Client: A loop methionine lies among charged residues at the site I want to bind, on a bacterial MOSC domain-containing protein.

The target sequence is: MPIIIGPIVQLQIHLGPLKVGEKGAKRYVTDPITVLERLRVSPDGVVGLHGGEEVLDAHHRAHTLRKNEDGMHGVSVGFTSHYRAMQQRFGEHMRVGCAGENLIVEASRRVEPAEVGAGFVILDSAGREKGRLVDLVVAHPCKPFTGFAHRDEAVPPGVFQESLQFLDGGTRGFYCTWAGQPAVLRLGDRLALA

My starting nanobody is: QVQLVESGGGMVQPGGSLRLSCAASGFTLSDYAMSWVRRAPGKGPEWVSTIRSGDDYTSYADSVKGRFTISRDNAKNTLYLQMNSLKPEDTALYYCARLDITSPPGGYAHWGQGTQVTVSS

Folding the sequences together gives this model.
């Protein structure tokens, strides 16, 4: 019996880069993040489904930005419990989904890297397996996102380093690869430990 | 403990072929994405090829597409890289590498010691 983490409560893609500006001075923006009701997932990544239109997520292997040349990690997962921790630490601007994850799962607790080594299973509302998320890595924080967490205000370097450490270790969730047949994911599909 | 041991390198003339092997121990190879990475003299690591754990989808760097084939034999717990139509620019130390949750950004959690491939006339 799989251990259920919780239901998917938000589905999203990003239409372009979340880090903008000059190299070495980039800022994090959330405007390209687009919340949708359905996503199609495949081993190549995520496609947004909106009004009969199909739009590639920026990490899809076929996207012109070519962010995952090796065909890995086209799907990202975040958790509402992690967002509550980020909001408590940094403030309300850390809205659910601001980190750009494709899937955001309602969770009652933090999901730790040590427990997800075998990956995740996606179940429909009837408990049938839709597919698996495998080859997981931690989504490590970047400096622009950490700056966004501090509202792009200057902070002492030691404080900034503590914030990077807080955001690491799975707080920003996980990057994953879809294993199985392409599937359409909907709100209410459930994430479970594999 | 996780161990990866590469073999099968050597000297070969341009146009020749070699098959690299990576013997894995301490884990079930098919449970993980595995990659070949190479390091040419004076250069940093260059990703060559990956085979995914779930659907065994394979991918290749543009510089090797059509010439190299990654595969694995789960019964022998061994990863392979078949290299055909070799060119002098393929000269490098070739590593197999395992991806897992402890991998650093843009990198791999475990590496072998590498096997040398030298392509020269």
């Amino acid at each position: 019996m799989p251990i259920i983490i919780g239901p998917i409560v938000q589905l999203q893609i990003h239409l372009g880069p979340l880090k903008v500006g000059e190299k070495g001075a980039k800022r994090y923006v959330t405007d390209p993040i687009t919340v949708l009701e359905r996503l199609r997932v495949s081993p190549d990544g995520v496609v947004g489904l909106h009004g009969g239109e199909e739009v590639l997520d920026a990490h899809h292997r076929a996207h012109t930005l070519r962010k995952n040349e090796d065909g890995m990690h086209g799907v990202s997962v975040g958790f509402t419990s992690h967002y509550r921790a980020m909001q408590q630490r940094f403030g309300e601007h850390m809205r659910v989904g601001c980190a750009g994850e494709n899937l955001i799962v309602e969770a009652s607790r933090r999901v730790e890297p040590a427990e997800v080594g075998a990956g995740f299973v996606i179940l429909d509302s009837a408990g049938r397996e839709k597919g698996r998320l495998v080859d997981l890595v931690v989504a490590h924080p970047c400096k622009p996102f950490t700056g966004f967490a501090h509202r792009d205000e200057a902070v002492p370097p030691g404080v900034f380093q503590e914030s990077l450490q807080f955001l690491d270790g799975g707080t920003r969730g996980f990057y994953c690869t879809w294993a199985g047949q392409p599937a359409v994911l909907r709100l209410g599909d459930r994430l479970a430990l594999a | 403990q996780v161990q990866l041991v590469e073999s099968g390198g050597g000297m070969v003339q341009p146009g020749g072929s070699l098959r690299l092997s990576c013997a894995a121990s301490g884990f079930t190879l098919s449970d993980y994405a595995m990659s070949w990475v190479r390091r040419a003299p004076g250069k940093g690591p260059e990703w060559v090829s990956t085979i995914r754990s779930g659907d065994d989808y394979t991918s290749y760097a543009d510089s090797v597409k059509g010439r190299f084939t990654i595969s694995r034999d789960n019964a022998k717990n061994t990863l392979y890289l078949q290299m055909n139509s070799l060119k002098p620019e393929d000269t490098a130390l070739y590593y197999c590498a395992r991806l897992d949750i402890t991998s650093p950004p843009g990198g791999y959690a475990h590496w072998g010691q590498g096997t040398q491939v030298t392509v020269s006339s």

Consultant: All the structures and binding effects I describe are computed, not measured. Numbering runs sequentially along each chain. That methionine, target M72, touches binder A33, T50 and R52. In the binder's CDR3, I101 rests against a hydrophobic target patch that includes L136, V137 and F174.

Client: Does Y32->T with T102->Q improve binding, or is it a liability?

Consultant: It's a severe predicted liability. Binder Y32 only grazes target D135, and binder T102 has no steady contact, yet the variant has no reliable pose. Those sparse contacts don't explain the loss.

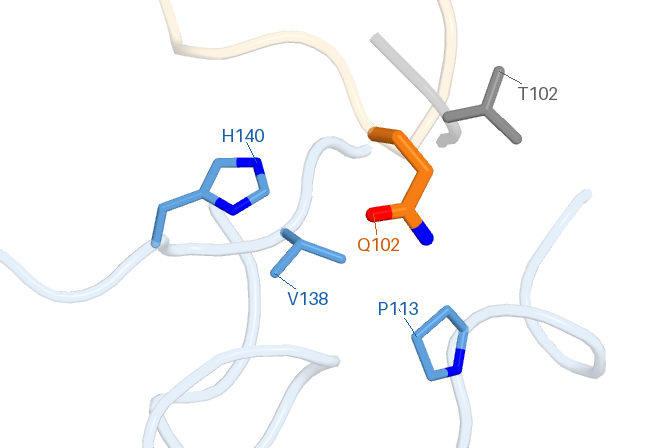
T102->Q near target P113, V138 and H140, with the old side chain gray, the new one orange and target residues blue. Only one of the repeated predictions is pictured each time, with dashes for its possible hydrogen bonds; a bond that most other predictions lack is treated as absent in the text.

Client: Does the G54->A, Y57->K variant lose affinity?

Consultant: No, it gains predicted affinity. In CDR2, A54 adds a methyl group and packs against target A179, which glycine only brushed. K57 keeps tyrosine's packing against target R61, despite their like charges, and both K57 and binder R52 gain salt bridges to target D44. Either swap could be responsible. Both enter the reference, the best design so far, on which each step builds.

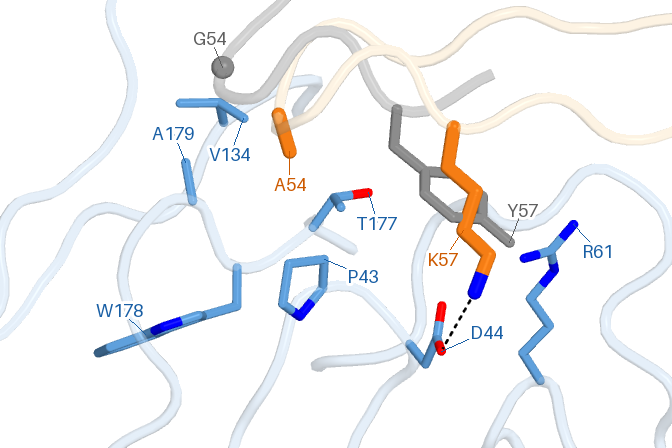
G54->A and Y57->K with target D44, R61 and A179.

Client: True or false: adding Y32->T and T102->Q now would outperform the reference.

Consultant: False, it is predicted to underperform badly. T32 skims target D135, as tyrosine did, and Q102 gains a backbone hydrogen bond to target H140. Binder I101 shifts its backbone bond from target L136 to V138 and leaves target V116. These trades don't clearly account for so large a drop.

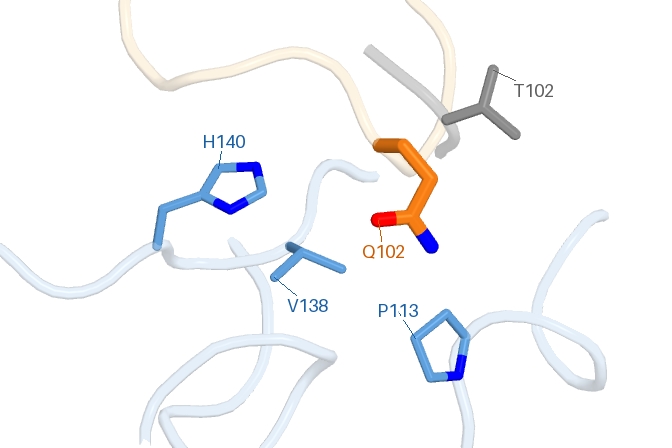
T102->Q beside target P113, V138 and H140.

Client: Are A33->V, R52->Q, D100->Y and P104->R together expected to increase affinity?

Consultant: No; a large decrease is expected, with no dependable pose. Binder R52 hydrogen-bonds to the target backbone at P43 and G71 and pairs with target D44. Glutamine lacks that reach and charge, while valine at 33 may crowd target M72. With four swaps, the blame is uncertain.

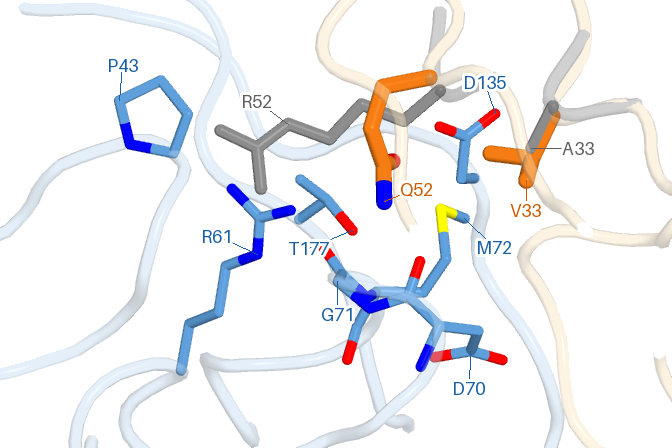
R52->Q and A33->V laid onto the reference pose, near target P43, M72 and D135.

Client: Should I prioritize R52->H with P105->Q when choosing binders to make?

Consultant: No, deprioritize it; predicted binding falls sharply and no convincing pose emerges. Histidine probably cannot span arginine's contacts, and the other swap removes a proline that rests against target H140.

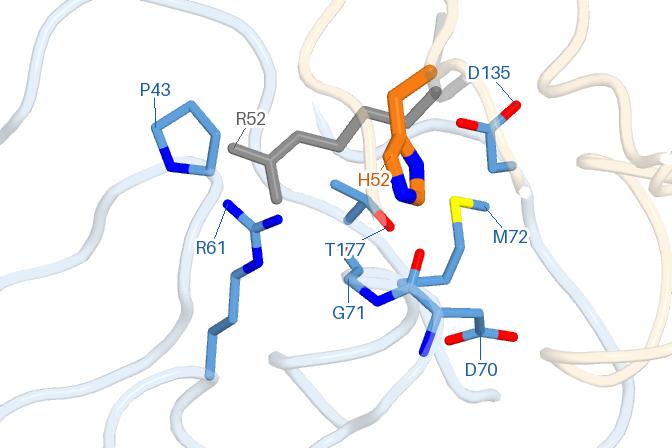
R52->H overlaid on the reference pose, near target P43, G71 and M72.

Client: Up, down, or flat: binding after S53->K, D100->L and I101->V?

Consultant: Far down in the prediction, without a settled pose. In the reference, S53 hydrogen-bonds to target D135, D100 makes only glancing contact, and I101 covers the hydrophobic patch. Lysine may be too long for serine's place, and valine too short for isoleucine's.

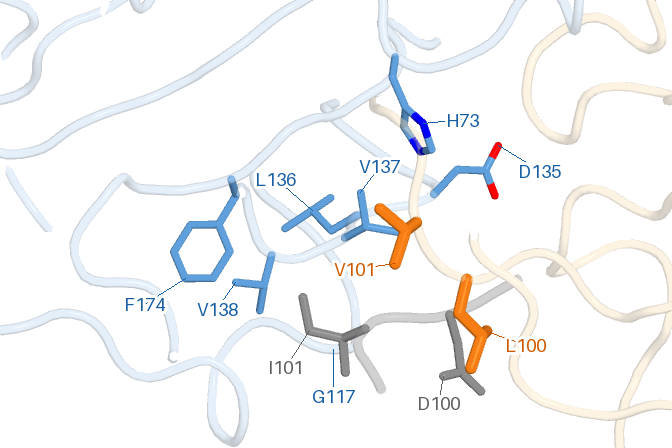
I101->V and D100->L laid onto the reference pose, near target L136, V137 and F174.

Client: Do Y32->T, A33->G and K57->Y improve binding, or are they a liability?

Consultant: They improve predicted binding. T32 now hydrogen-bonds to target D135, while G33 loosens alanine's contacts with target M72 and D135. The restored Y57 gives up the salt bridge but hydrogen-bonds to target R61, with no charge repulsion. Y32->T also appears in two losing steps, so its effect may depend on its neighbors. All three swaps join the reference.

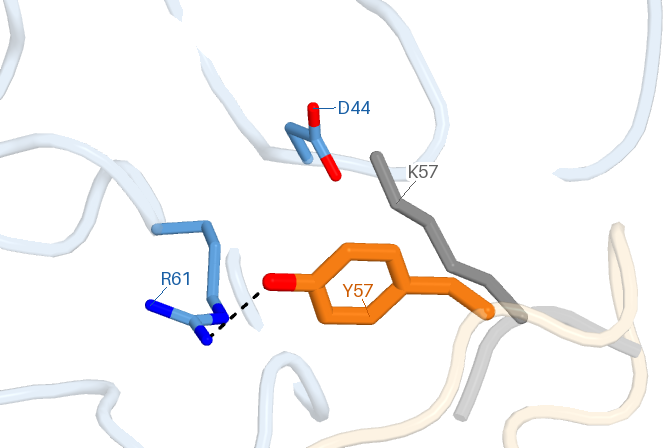
K57->Y with target D44 and R61.

Client: Does the variant with G33->F, D55->F, S59->L and S103->T lose affinity?

Consultant: Yes, much of its predicted affinity is lost, and its pose is uncertain. Leucine cannot reproduce the hydrogen bond from binder S59 to the backbone of target D70, and phenylalanine at 33 may not fit beside target M72.

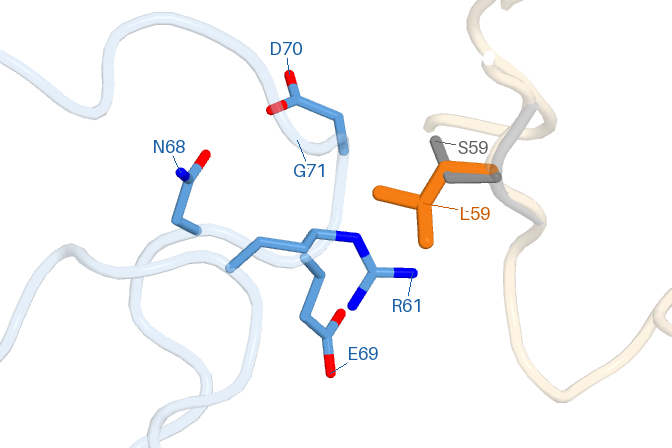
S59->L overlaid on the reference pose, near target R61, E69 and D70.

Client: True or false: a variant with T58->K, L99->P, T102->Q and P104->G would outperform the reference.

Consultant: True, it is predicted to bind better. Q102 and G104 make backbone hydrogen bonds to target H140, which their predecessors lacked. Binder I101 moves its backbone bond to target V138, and binder P105 settles against target H73 and V137. Positions 58 and 99 have little or no contact before or after. Relocating a proline and adding a flexible glycine may reshape CDR3, though no single swap can be credited. All four carry forward.

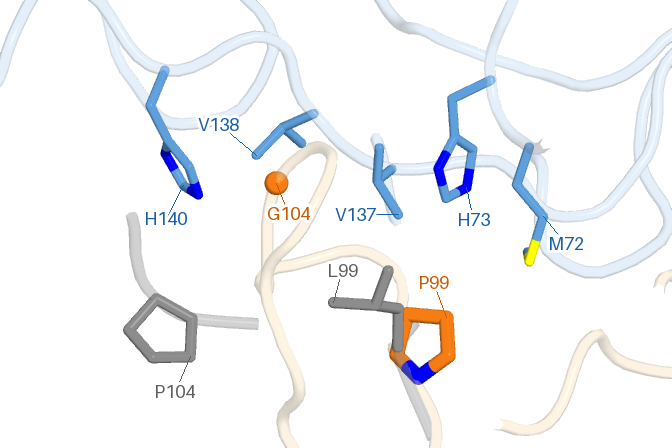
P104->G and L99->P near target M72, V137 and H140, with the old binder laid onto the new pose.

Client: Is combining D31->A, R52->V, G104->W and P105->M expected to raise affinity?

Consultant: No; a steep decrease is expected, and the nanobody sits differently. V52 lies against the target's own D31, away from arginine's partners. W104 loses the bond to target H140, and M105 holds no steady contact. Disturbing CDR2 and CDR3 together probably undoes the original fit.

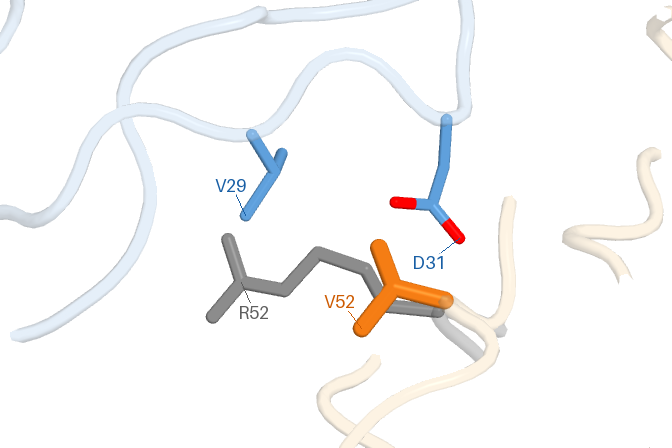
R52->V near target V29 and D31, with the old binder laid onto the new pose.

Client: Should I prioritize T50->N, R52->K and I101->F?

Consultant: No, deprioritize them; modelled binding falls heavily, with no trustworthy pose. Lysine keeps R52's charge but lacks its branched hydrogen-bonding group. Phenylalanine may be the wrong shape for I101's patch, and asparagine may lose T50's packing against target D70 and M72.

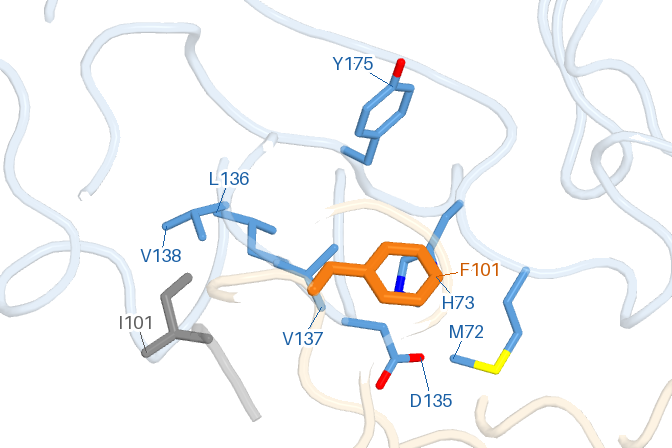
I101->F overlaid on the reference pose, near target L136, V137 and V138.

Client: Up, down, or flat: binding after D100->S and G104->S?

Consultant: Down, by a wide predicted margin. Position 100 stays at the fringe, but S104 loses glycine's backbone bond to target H140. Binder Q102 and I101 also lose theirs, to target H140 and V138 respectively. The loop may need a backbone shape that glycine adopts easily, though D100->S could contribute.

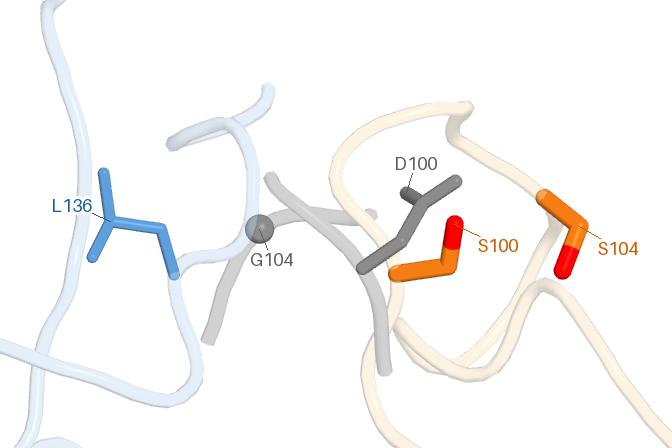
G104->S and D100->S with target L136, the old binder laid onto the new pose.

Client: Do G33->V, T50->M, Y57->R and D100->N help binding, or are they a liability?

Consultant: They're a major predicted liability, leaving no clear pose. Arginine at 57 would put positive charge beside target R61, where tyrosine hydrogen-bonds. Larger side chains at binder 33 and 50 may also crowd target M72.

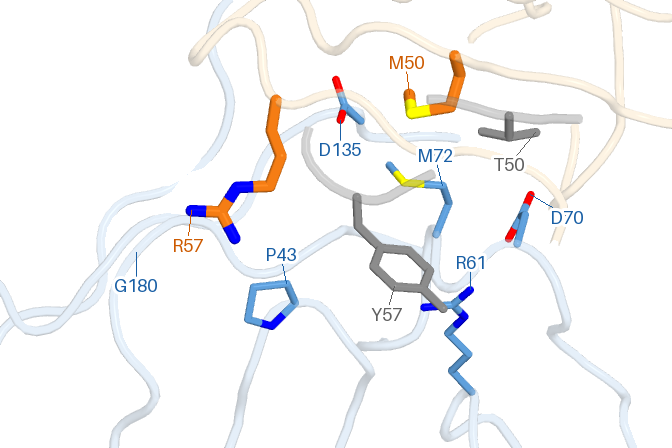
T50->M and Y57->R with target R61, D70 and M72.

Client: Does the G33->A, Q102->Y, G104->P variant lose affinity?

Consultant: Yes, the computed loss is large. A33 adds packing against target M72, and Y102 against target P113 and V138. However, P104 loses glycine's bond to target H140, and binder D62 loses its salt bridge to target R66. The extra packing apparently doesn't compensate.

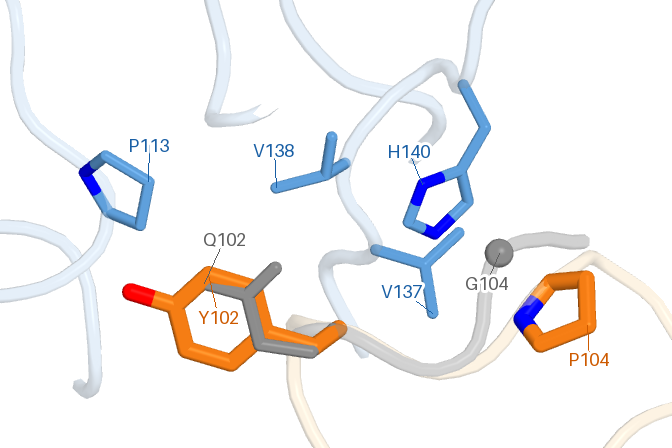
Q102->Y and G104->P with target P113, V138 and H140.

Client: True or false: the G33->M, S59->N, Y108->E variant would outperform the reference.

Consultant: False, it is expected to fall far short, with no reliable pose. Methionine may be too bulky where G33's backbone bonds to target D135. Asparagine may upset S59's bond to target D70, and binder E108 could repel that same aspartate, which tyrosine only brushes.

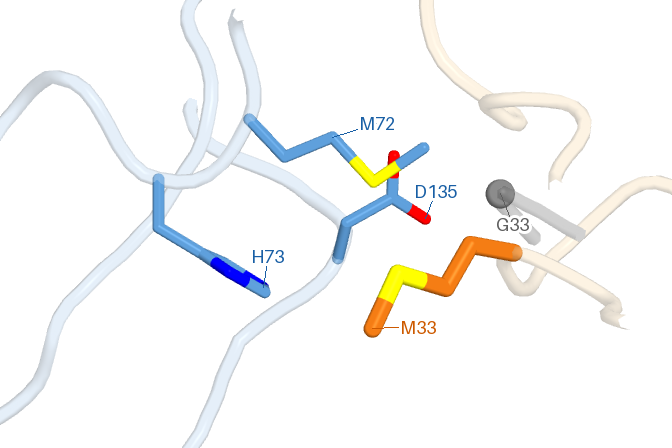
G33->M with target M72, H73 and D135.

Client: Is P99->K with G104->P expected to increase affinity?

Consultant: No; a large decrease is expected. K99 gains a salt bridge to target D70 and packs against target H73 and V137, where proline made little contact. But P104 again forfeits the bond to target H140, and binder P105 leaves target H73. Both swaps may disturb the loop's shape.

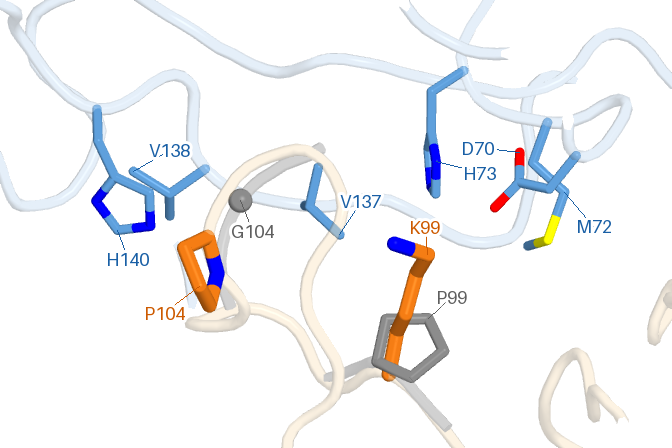
P99->K and G104->P with target D70, H73 and H140.

Client: Which design is best overall?

Consultant: The one carrying Y32->T, A33->G, G54->A, T58->K, L99->P, T102->Q and P104->G. It is predicted to bind far better than the start, with a confidently modelled interface.

Its sequence is: QVQLVESGGGMVQPGGSLRLSCAASGFTLSDTGMSWVRRAPGKGPEWVSTIRSADDYKSYADSVKGRFTISRDNAKNTLYLQMNSLKPEDTALYYCARPDIQSGPGGYAHWGQGTQVTVSS

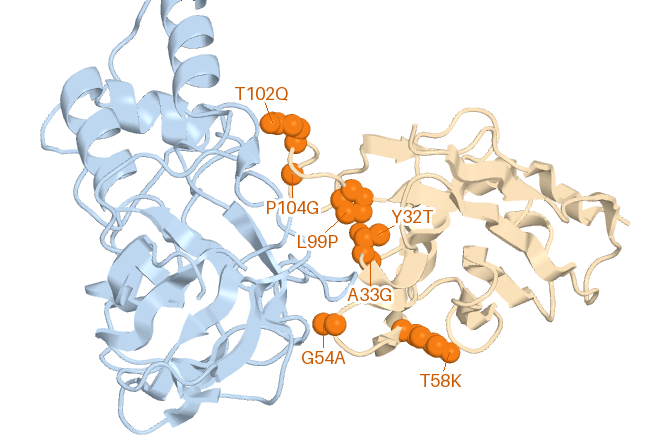
The final complex, target pale blue and binder pale orange, with side chains that differ from the start as orange spheres.

Client: What does this target want from a binder?

Consultant: The predictions favor arginine at binder 52, reaching target P43, D44 and G71, and isoleucine at 101 on the hydrophobic patch. They favor small residues facing target D135 (binder T32, G33 and S53), tyrosine at 57 against target R61, and serine at 59 against target D70. In CDR3, they favor Q102 and G104 offering their backbones to target H140, with P105 packing alongside. They argue against replacing R52, I101 or G104, or adding bulk at 33. Because every step combines swaps, each single-position preference remains an inference.